# Mutating an antibody Fv against an Acb2/Tad1 hairpin domain-containing protein

The target is an Acb2/Tad1 hairpin domain-containing protein from Alphaproteobacteria.

Target sequence: MAEFNSTDDKRAENSGARSKYRELTQHEKDLIDAVKKSGDCFIGEMRELIMEKSQASREFSLAITHMEDAVMRAVRGITQ

Starting Fv, numbered sequentially along each chain: VH: QVQLQESGPGLVKPSQTLSLTCSFSGFSLNANFIRVGWIRQPSGKGLEWLAYINYEGNTAYNPSLKSRLTISKDTSKNQVSLKITSVTAADTAVYFCARSQHGIYDYWGQGTLVTVSS VL: DIQMTQSTSSLSASVGDRVTITCRASQRIGYFLAWYQQKPGKAVKLLIYYASSLQSGVPSRFSGSGSGTDYTLTISSLQQEDFATYFCQQSYYLPKTFGQGTKLEIK

In silico complex, binder last:
């Protein structure tokens, strides 16, 4: 299972031969923004559902966790 | 053109029940991700979120007020109503209804003042 | 409840000024922050959602930034119609909570 750490935390410790981050292209920045905004919209809806359906809150909380992981992996892929 | 308008009694005596109605147009409560909710603002103070309802009739309430609040809908009339029981002077405020999607209140009514006075 | 703190309750500025209004959450709320404009006698208007996304129809002189706990609303060149009270709001935790507002007065 994917770690809850995100690539935005800059925890690429074991990739570590590189001495510096590369500069992101504008296209890469735009894709990252789009992916994060999509994730925010999904997570926002899950938060509303938790407020409305407390008996199912575990499922919605898991959905949030999985979306955070999906966004992390997407950002990692965009930046490679 | 999304529009919401609040209506309420203006003046309510302490211990009575406050009833508010939100009438809206330009959208349907039956649309996915749409919620209609209530926010209030006491004079010179901040906004306090109260409750919302979605198309299925599922609700969320501010926990500090939940025992006194009831939100309901009449989808065919494009109306959402709020009742607050056992009112006190602390319930004096301007009451707004607002539409939200994904937790964001994108359209608000103008508000209606309710005064609780002995 | 999550406290949303706007440290400045009132702010005066001139037309053309750059204005920054701040908002702090008592816990991390990520990007789940919105900014609203309130004018007397008018409906509250959404300006910014998800911390930095500009609502349709809002002039581009408005921008938002921040994540985590610290957020700003910036008006890059203040106009006379920007006289209003500005509120932040978090939508991550129940209950949804608002800052107490910052009243912007134009000289």
């Amino acid at each position: 299972m994917a770690e809850f750490n995100s690539t935005d935390d800059k925890r690429a410790e074991n990739s570590g031969a590189r001495s510096k981050y590369r500069e992101l292209t504008q296209h890469e920045k735009d894709l990252i923004d789009a992916v994060k905004k999509s994730g925010d919209c999904f997570i926002g809806e899950m938060r509303e559902l938790i407020m409305e359906k407390s008996q199912a809150s575990r499922e919605f909380s898991l959905a949030i966790t999985h979306m955070e992981d999906a966004v992390m992996r997407a950002v990692r892929g965009i930046t490679q | 053109q999304v529009q919401l308008q609040e209506s309420g009694p203006g003046l309510v005596k302490p211990s009575q029940t406050l009833s508010l109605t939100c009438s809206f147009s330009g959208f349907s409560l039956n649309a996915n991700f749409i919620r209609v909710g209530w926010i209030r603002q006491p004079s010179g103070k901040g906004l306090e979120w109260l409750a919302y309802i979605n198309y299925e009739g599922n609700t969320a309430y501010n926990p500090s007020l939940k025992s006194r609040l009831t939100i309901s809908k009449d989808t065919s009339k494009n109306q959402v109503s709020l009742k607050i029981t056992s009112v006190t002077a602390a319930d004096t405020a301007v009451y707004f209804c607002a539409r939200s999607q994904h937790g964001i209140y994108d359209y608000w009514g103008q508000g209606t003042l309710v005064t609780v006075s002995s | 409840d999550i406290q949303m703190t706007q440290s400045t309750s009132s702010l005066s500025a001139s037309v053309g000024d750059r204005v920054t209004i701040t908002c702090r959450a008592s816990q991390r709320i990520g990007y789940f922050l919105a900014w609203y404009q309130q004018k007397p006698g008018k409906a509250v208007k959404l300006l910014i959602y998800y911390a930095s996304s500009l609502q349709s129809g809002v002039p581009s002189r408005f921008s938002g930034s921040g994540s985590g706990t610290d957020y700003t609303l910036t008006i890059s060149s203040l106009q006379q119609e920007d006289f209003a009270t500005y509120f932040c709001q978090q939508s991550y935790y129940l209950p949804k909570t608002f800052g107490q507002g910052t009243k912007l007065e134009i000289k």

Every structure and outcome here comes from a prediction model, and no binding has been measured.

## Heavy-chain Y52K and light-chain K96F

Predicted affinity for the variant with heavy-chain Y52K and light-chain K96F stays about the same. Heavy-chain Y52 hydrogen-bonds to target E48 and E52, and lysine forms salt bridges with both. Light-chain F96 gives up a salt bridge to target E48, while heavy-chain R35 gains one. These changes may offset each other, and the starting design remains the current lead.

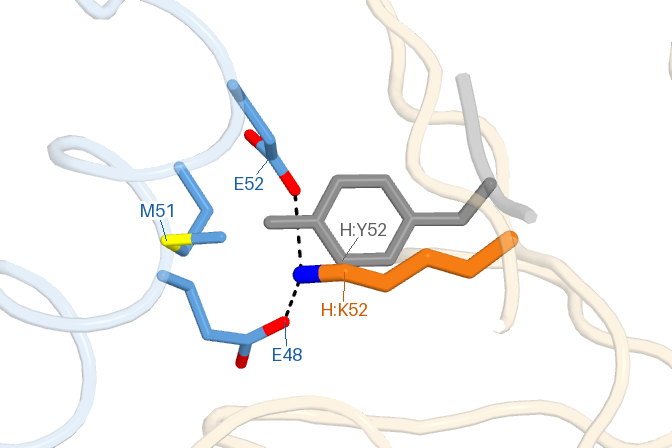
Heavy-chain Y52K, with the old side chain gray, the new one orange, and target E48, M51 and E52 blue. Only one of the repeated predictions is pictured each time, with dashes for its possible hydrogen bonds; some don't hold up in repeat predictions, and the text doesn't count them.

## Light-chain Y31N, F32N and Y92E

The binder with light-chain Y31N, F32N and Y92E should bind more avidly than the current lead. At light-chain 31, a hydrogen bond replaces packing against target D40. Light-chain N32 loses the ring's contacts with target D40, I43 and G44 and instead touches target R47, which also forms a salt bridge with light-chain E92. The polar pairings may outweigh the lost packing, though no single mutation can be credited. All three carry forward.

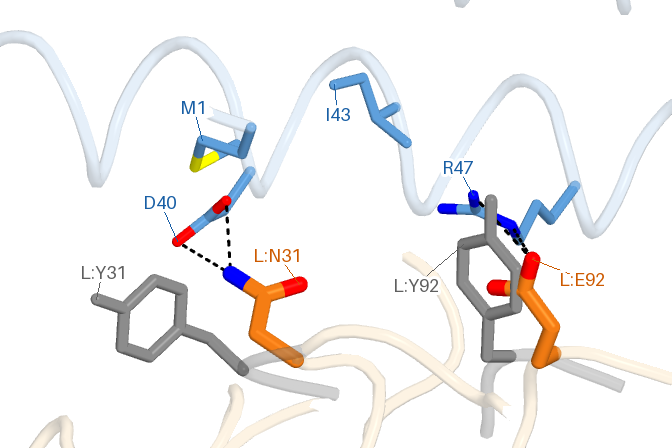
Light-chain Y31N and Y92E with target D40, I43 and R47.

## Heavy-chain Y52H and light-chain E92Y

With heavy-chain Y52H and light-chain E92Y in place, the target is predicted to be engaged better than by the current lead. The smaller histidine keeps a hydrogen bond to target E52 but only rests against target E48. The restored tyrosine trades the salt bridge to target R47 for a backbone hydrogen bond and packs against target D40 and I43.

The binder also repositions, and target E48 gains a salt bridge from heavy-chain R35 and a hydrogen bond from the backbone of heavy-chain G103. Some of the benefit may therefore be indirect. This variant becomes the current lead.

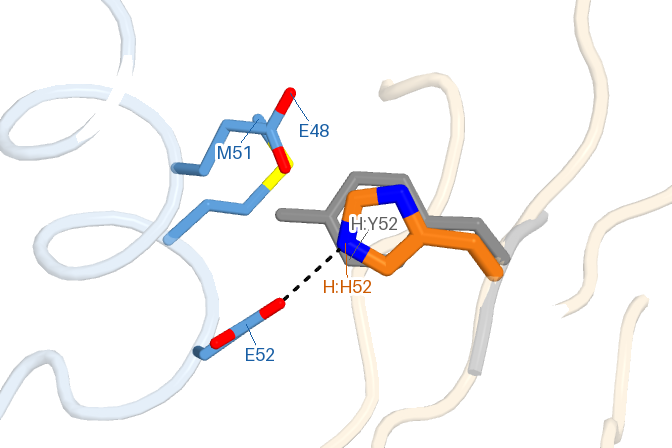
Heavy-chain Y52H with target E48, M51 and E52.

## Heavy-chain A60F and light-chain N32F

Together, heavy-chain A60F and light-chain N32F enhance predicted affinity. Heavy-chain A60 touches target M51, whereas phenylalanine lies against target E52. Light-chain N32, by now hydrogen-bonded to the backbone of target D40, gives way to a ring covering target I43, G44 and R47 as the binder shifts again. Glycine leaves a shallow spot on a helix, which plausibly suits a flat ring. Both mutations join the current lead.

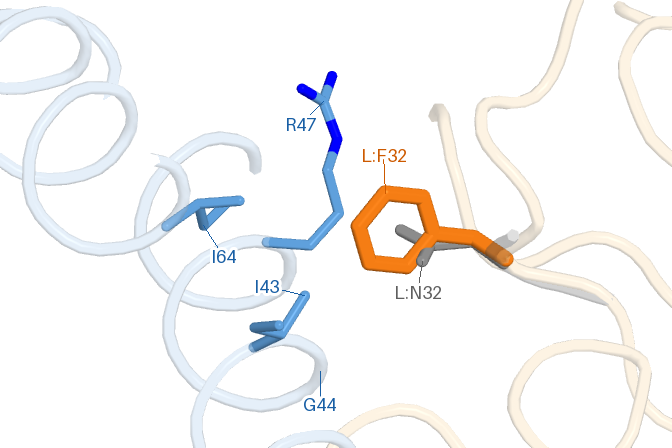
Light-chain N32F with target I43, G44 and R47, the old binder overlaid on the new pose.

## Heavy-chain Y55W and H102Y, light-chain Y93D

Following heavy-chain Y55W and H102Y and light-chain Y93D, the complex shows essentially unchanged computed binding. Heavy-chain 55 and light-chain 93 only graze the target, before and after. Heavy-chain Y102 keeps the packing against target C41 but loses hydrogen bonds to target C41 and E45, suggesting that these are dispensable or compensated here. The current lead stands.

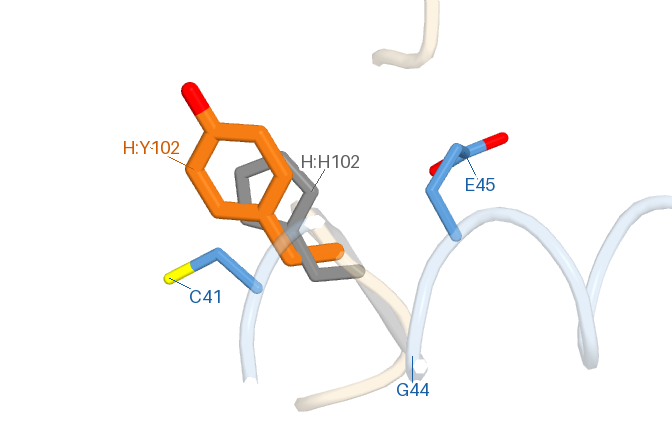
Heavy-chain H102Y with target C41, G44 and E45.

## Heavy-chain F33A and light-chain L94D

Swap in heavy-chain F33A and light-chain L94D, and the Fv ends up a much weaker binder in the model. Alanine hardly reaches target E45, where the ring rested, and aspartate puts a charge against nonpolar target M51. The binder moves, and heavy-chain R35 loses its salt bridge to target E48. Either mutation could be responsible, and a new bridge from heavy-chain E56 to target K53 does not compensate. Neither is kept.

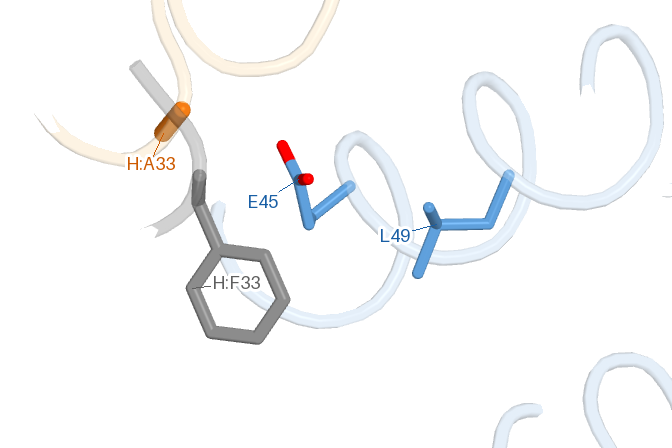
Heavy-chain F33A with target E45 and L49.

## Heavy-chain Y55K and light-chain S52N

Predicted affinity for the variant with heavy-chain Y55K and light-chain S52N goes down. Heavy-chain Y55 only brushes target L49, while light-chain S52 hydrogen-bonds to target K36. Neither replacement holds a lasting contact. The longer asparagine may fit poorly where a short hydroxyl reaches the lysine, although contacts are also lost elsewhere. The variant is dropped.

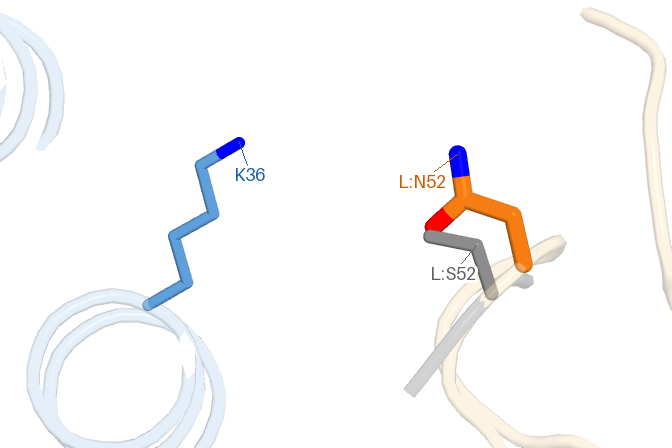
Light-chain S52N with target K36.

## Heavy-chain N54R and light-chain Y92R

The binder with heavy-chain N54R and light-chain Y92R should bind far less avidly than the current lead. Heavy-chain R54 replaces a hydrogen bond to target E52 with salt bridges to target E45 and E52. Light-chain R92 leaves target R47 for target I50, perhaps because like charges repel, and the binder shifts. Added salt bridges do not guarantee a better interface, and both mutations are discarded.

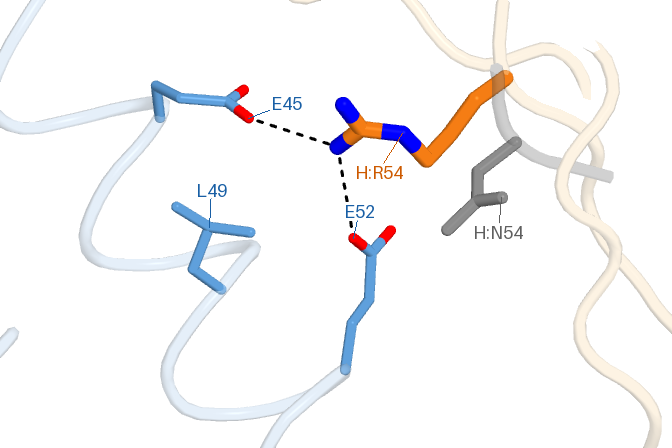
Heavy-chain N54R with target E45, L49 and E52.

## Light-chain Y50L and Y92N

With light-chain Y50L and Y92N in place, the target is expected to be engaged less well. Leucine keeps the contact with target D40 but loses target I43, and light-chain S53 and L54 release target K37. Asparagine retains the contacts with target R47 and adds a hydrogen bond. The losses around light-chain 50 may outweigh that gain, and the current lead is retained.

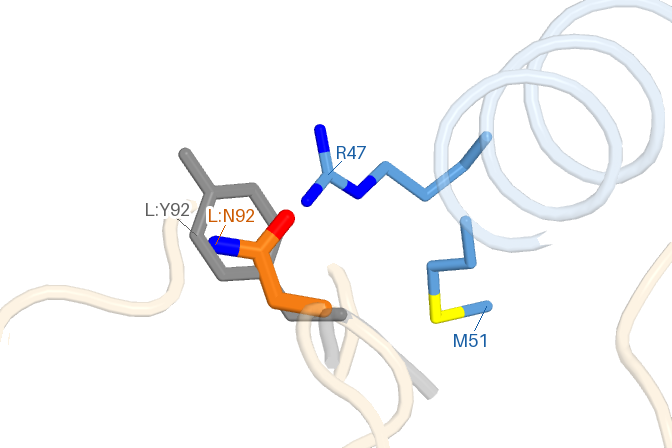
Light-chain Y92N with target R47 and M51.

## Heavy-chain F33N and light-chain S91I

The heavy-chain F33N and light-chain S91I mutations reduce modelled affinity. Like alanine earlier, asparagine scarcely touches target E45, consistent with a need for the ring's reach. Light-chain 91 has little target contact in either form, but bulky isoleucine might disturb its neighbors: light-chain Y49 loses target D40, and light-chain Y50 loses target I43. Neither mutation carries forward.

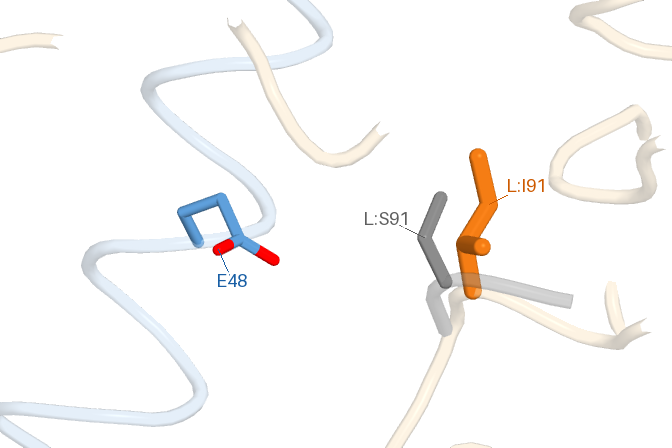
Light-chain S91I with target E48.

## Heavy-chain R35H and G103R, light-chain F32Y

Following heavy-chain R35H and G103R and light-chain F32Y, predicted binding is severely impaired. The model cannot place this variant reliably, so only the old contacts offer clues. Heavy-chain R35 forms salt bridges with target E45, E48 and E52, which a shorter, mostly neutral histidine is unlikely to maintain. The other mutations add bulk near target G44 and could also contribute. The current lead stays.

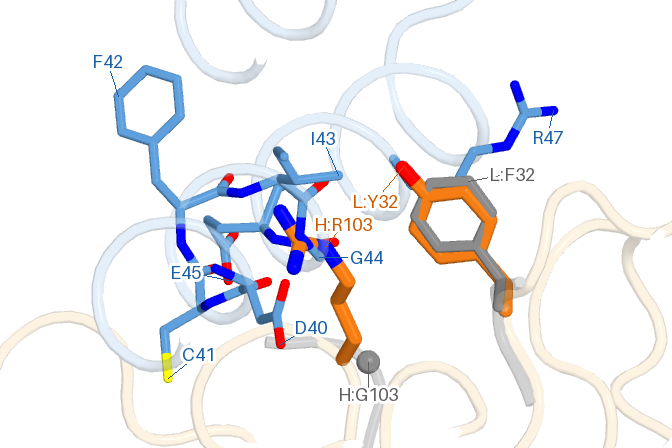
Light-chain F32Y and heavy-chain G103R overlaid on the earlier pose, with target D40, I43, G44 and R47.

## Light-chain F32E and Y50K

Swap in light-chain F32E and Y50K, and the result is a weaker predicted binder. Glutamate keeps only the contact with target R47, and lysine only that with target D40. Neither forms a salt bridge despite the opposite charges. Losing both rings from hydrophobic target I43 is a likely cost, and the pair is set aside.

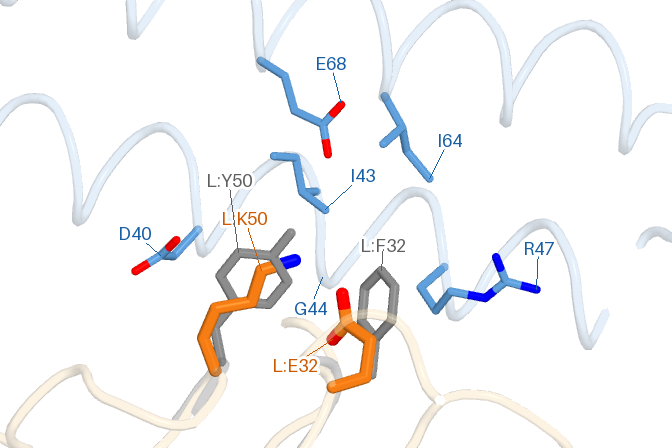
Light-chain F32E and Y50K with target D40, I43, G44 and R47.

## Heavy-chain G103R, light-chain Y50R and S53Y

Predicted affinity for the variant with heavy-chain G103R and light-chain Y50R and S53Y falls sharply. The arginines form salt bridges with target E48 and D40, respectively. However, light-chain 50 loses target I43, and light-chain 53 exchanges hydrogen bonds to target K36 and D40 for packing alone. Large residues may crowd sites that glycine and serine fit closely. None is adopted.

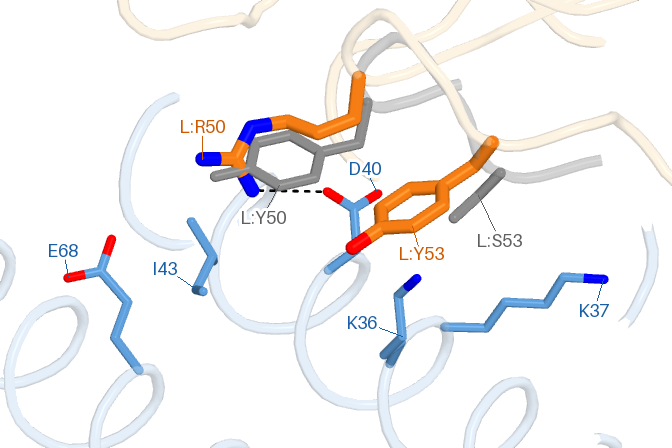
Light-chain S53Y and Y50R with target K36, K37, D40 and I43.

## Light-chain F32S and Y50P

The binder with light-chain F32S and Y50P should bind much less avidly than the current lead. Serine merely skims target R47, and proline touches only target D40. Again both rings are gone from target I43, which supports a role for aromatic packing. Proline may also distort the loop, and heavy-chain R35 loses its bridge to target E48. The variant is rejected.

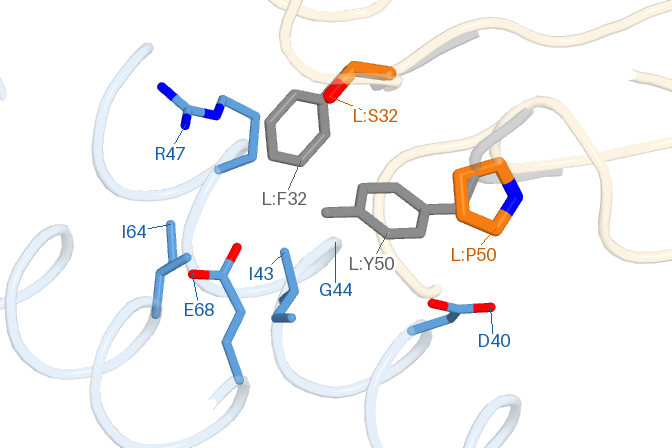
Light-chain F32S and Y50P with target D40, I43, G44 and R47.

## Heavy-chain N54H and light-chain L94G

With heavy-chain N54H and light-chain L94G in place, the modelled target is engaged about as well as by the current lead. Histidine reproduces asparagine's hydrogen bond and packing with target E52. Glycine nearly abandons target M51, but the binder shifts and heavy-chain F60 moves onto that methionine, possibly compensating. The current lead is unchanged.

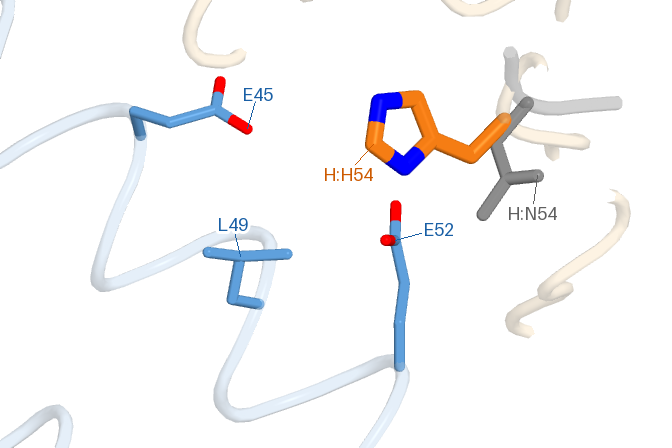
Heavy-chain N54H with target E45, L49 and E52.

## Heavy-chain F60S and light-chain L94F

Heavy-chain F60S combined with light-chain L94F reduces computed affinity. Serine hydrogen-bonds to the backbone of target M51 but gives up the ring's packing on target E52. Light-chain F94 contacts target M51 as leucine does. The smaller surface at heavy-chain 60 may be the cost, although a poor fit of the new ring is also possible. Neither is retained.

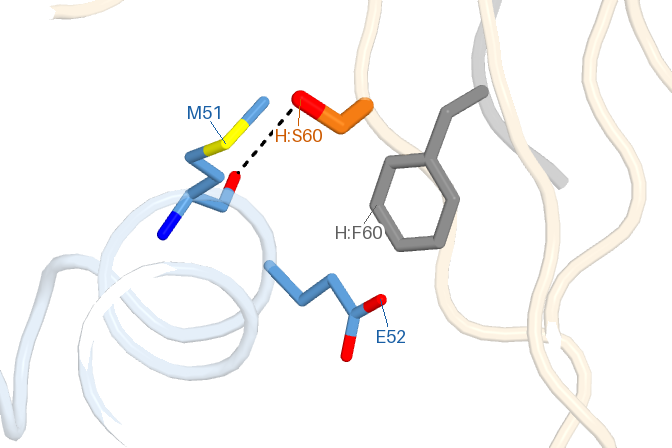
Heavy-chain F60S with target M51 and E52.

## Heavy-chain F60A, light-chain Y92E and L94F

Following heavy-chain F60A and light-chain Y92E and L94F, the complex shows greatly impaired predicted binding. Alanine touches target M51 in place of target E52, and light-chain F94 stays on that methionine. Light-chain E92 adds a salt bridge to target R47, while heavy-chain R35 loses one to target E48. Light-chain Y92E also appears in an earlier improved variant, so its effect may depend on context or be masked by the accompanying mutations. The current lead holds.

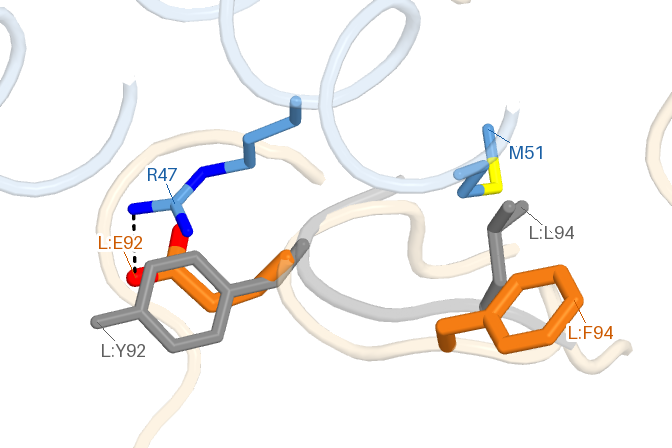
Light-chain Y92E and L94F with target R47 and M51, the old binder overlaid on the new pose.

## Heavy-chain F60L and light-chain Y50I

Swap in heavy-chain F60L and light-chain Y50I, and the Fv is expected to bind more weakly. Leucine still reaches target E52 and adds target M51, while isoleucine keeps target D40 but loses target I43. Both replacements are hydrophobic, which suggests that ring shape matters in at least one of these positions. The mutations are not kept.

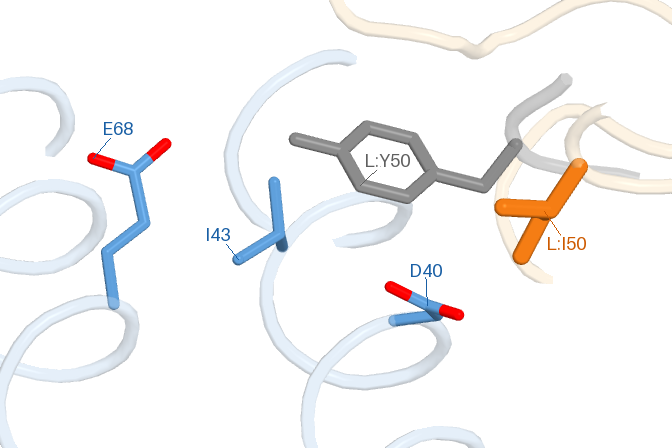
Light-chain Y50I with target D40, I43 and E68.

## The final design and what this target wants

The best design is the fourth variant, which differs from the start by heavy-chain Y52H and A60F and light-chain Y31N. It is predicted to bind far better than the start, with a confidently modelled interface.

Final sequence: VH: QVQLQESGPGLVKPSQTLSLTCSFSGFSLNANFIRVGWIRQPSGKGLEWLAHINYEGNTFYNPSLKSRLTISKDTSKNQVSLKITSVTAADTAVYFCARSQHGIYDYWGQGTLVTVSS VL: DIQMTQSTSSLSASVGDRVTITCRASQRIGNFLAWYQQKPGKAVKLLIYYASSLQSGVPSRFSGSGSGTDYTLTISSLQQEDFATYFCQQSYYLPKTFGQGTKLEIK

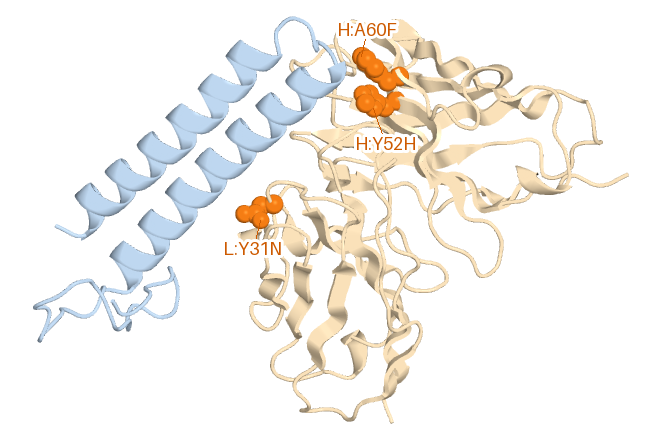
The final complex, with the target pale blue, the binder pale orange, and side chains that differ from the start as orange spheres.

Opposite the acidic patch of target E45, E48 and E52, the predictions favor positive charge at heavy-chain R35 and light-chain K96. Compact hydrogen-bonding residues support them: histidine at heavy-chain 52, and asparagine or histidine at heavy-chain 54. The rings of heavy-chain F33 and F60 pack against the same patch.

Along target D40, I43, G44 and R47, the predictions favor aromatic light-chain F32, Y50 and Y92. The small hydroxyls of light-chain S52 and S53 reach target K36, and nonpolar light-chain L94 meets target M51.

The predictions argue against replacing heavy-chain R35, enlarging heavy-chain G103, placing a charge at light-chain 94, or stripping rings from the final interface, even to gain a salt bridge. Because every variant combines mutations, each of these preferences remains an inference.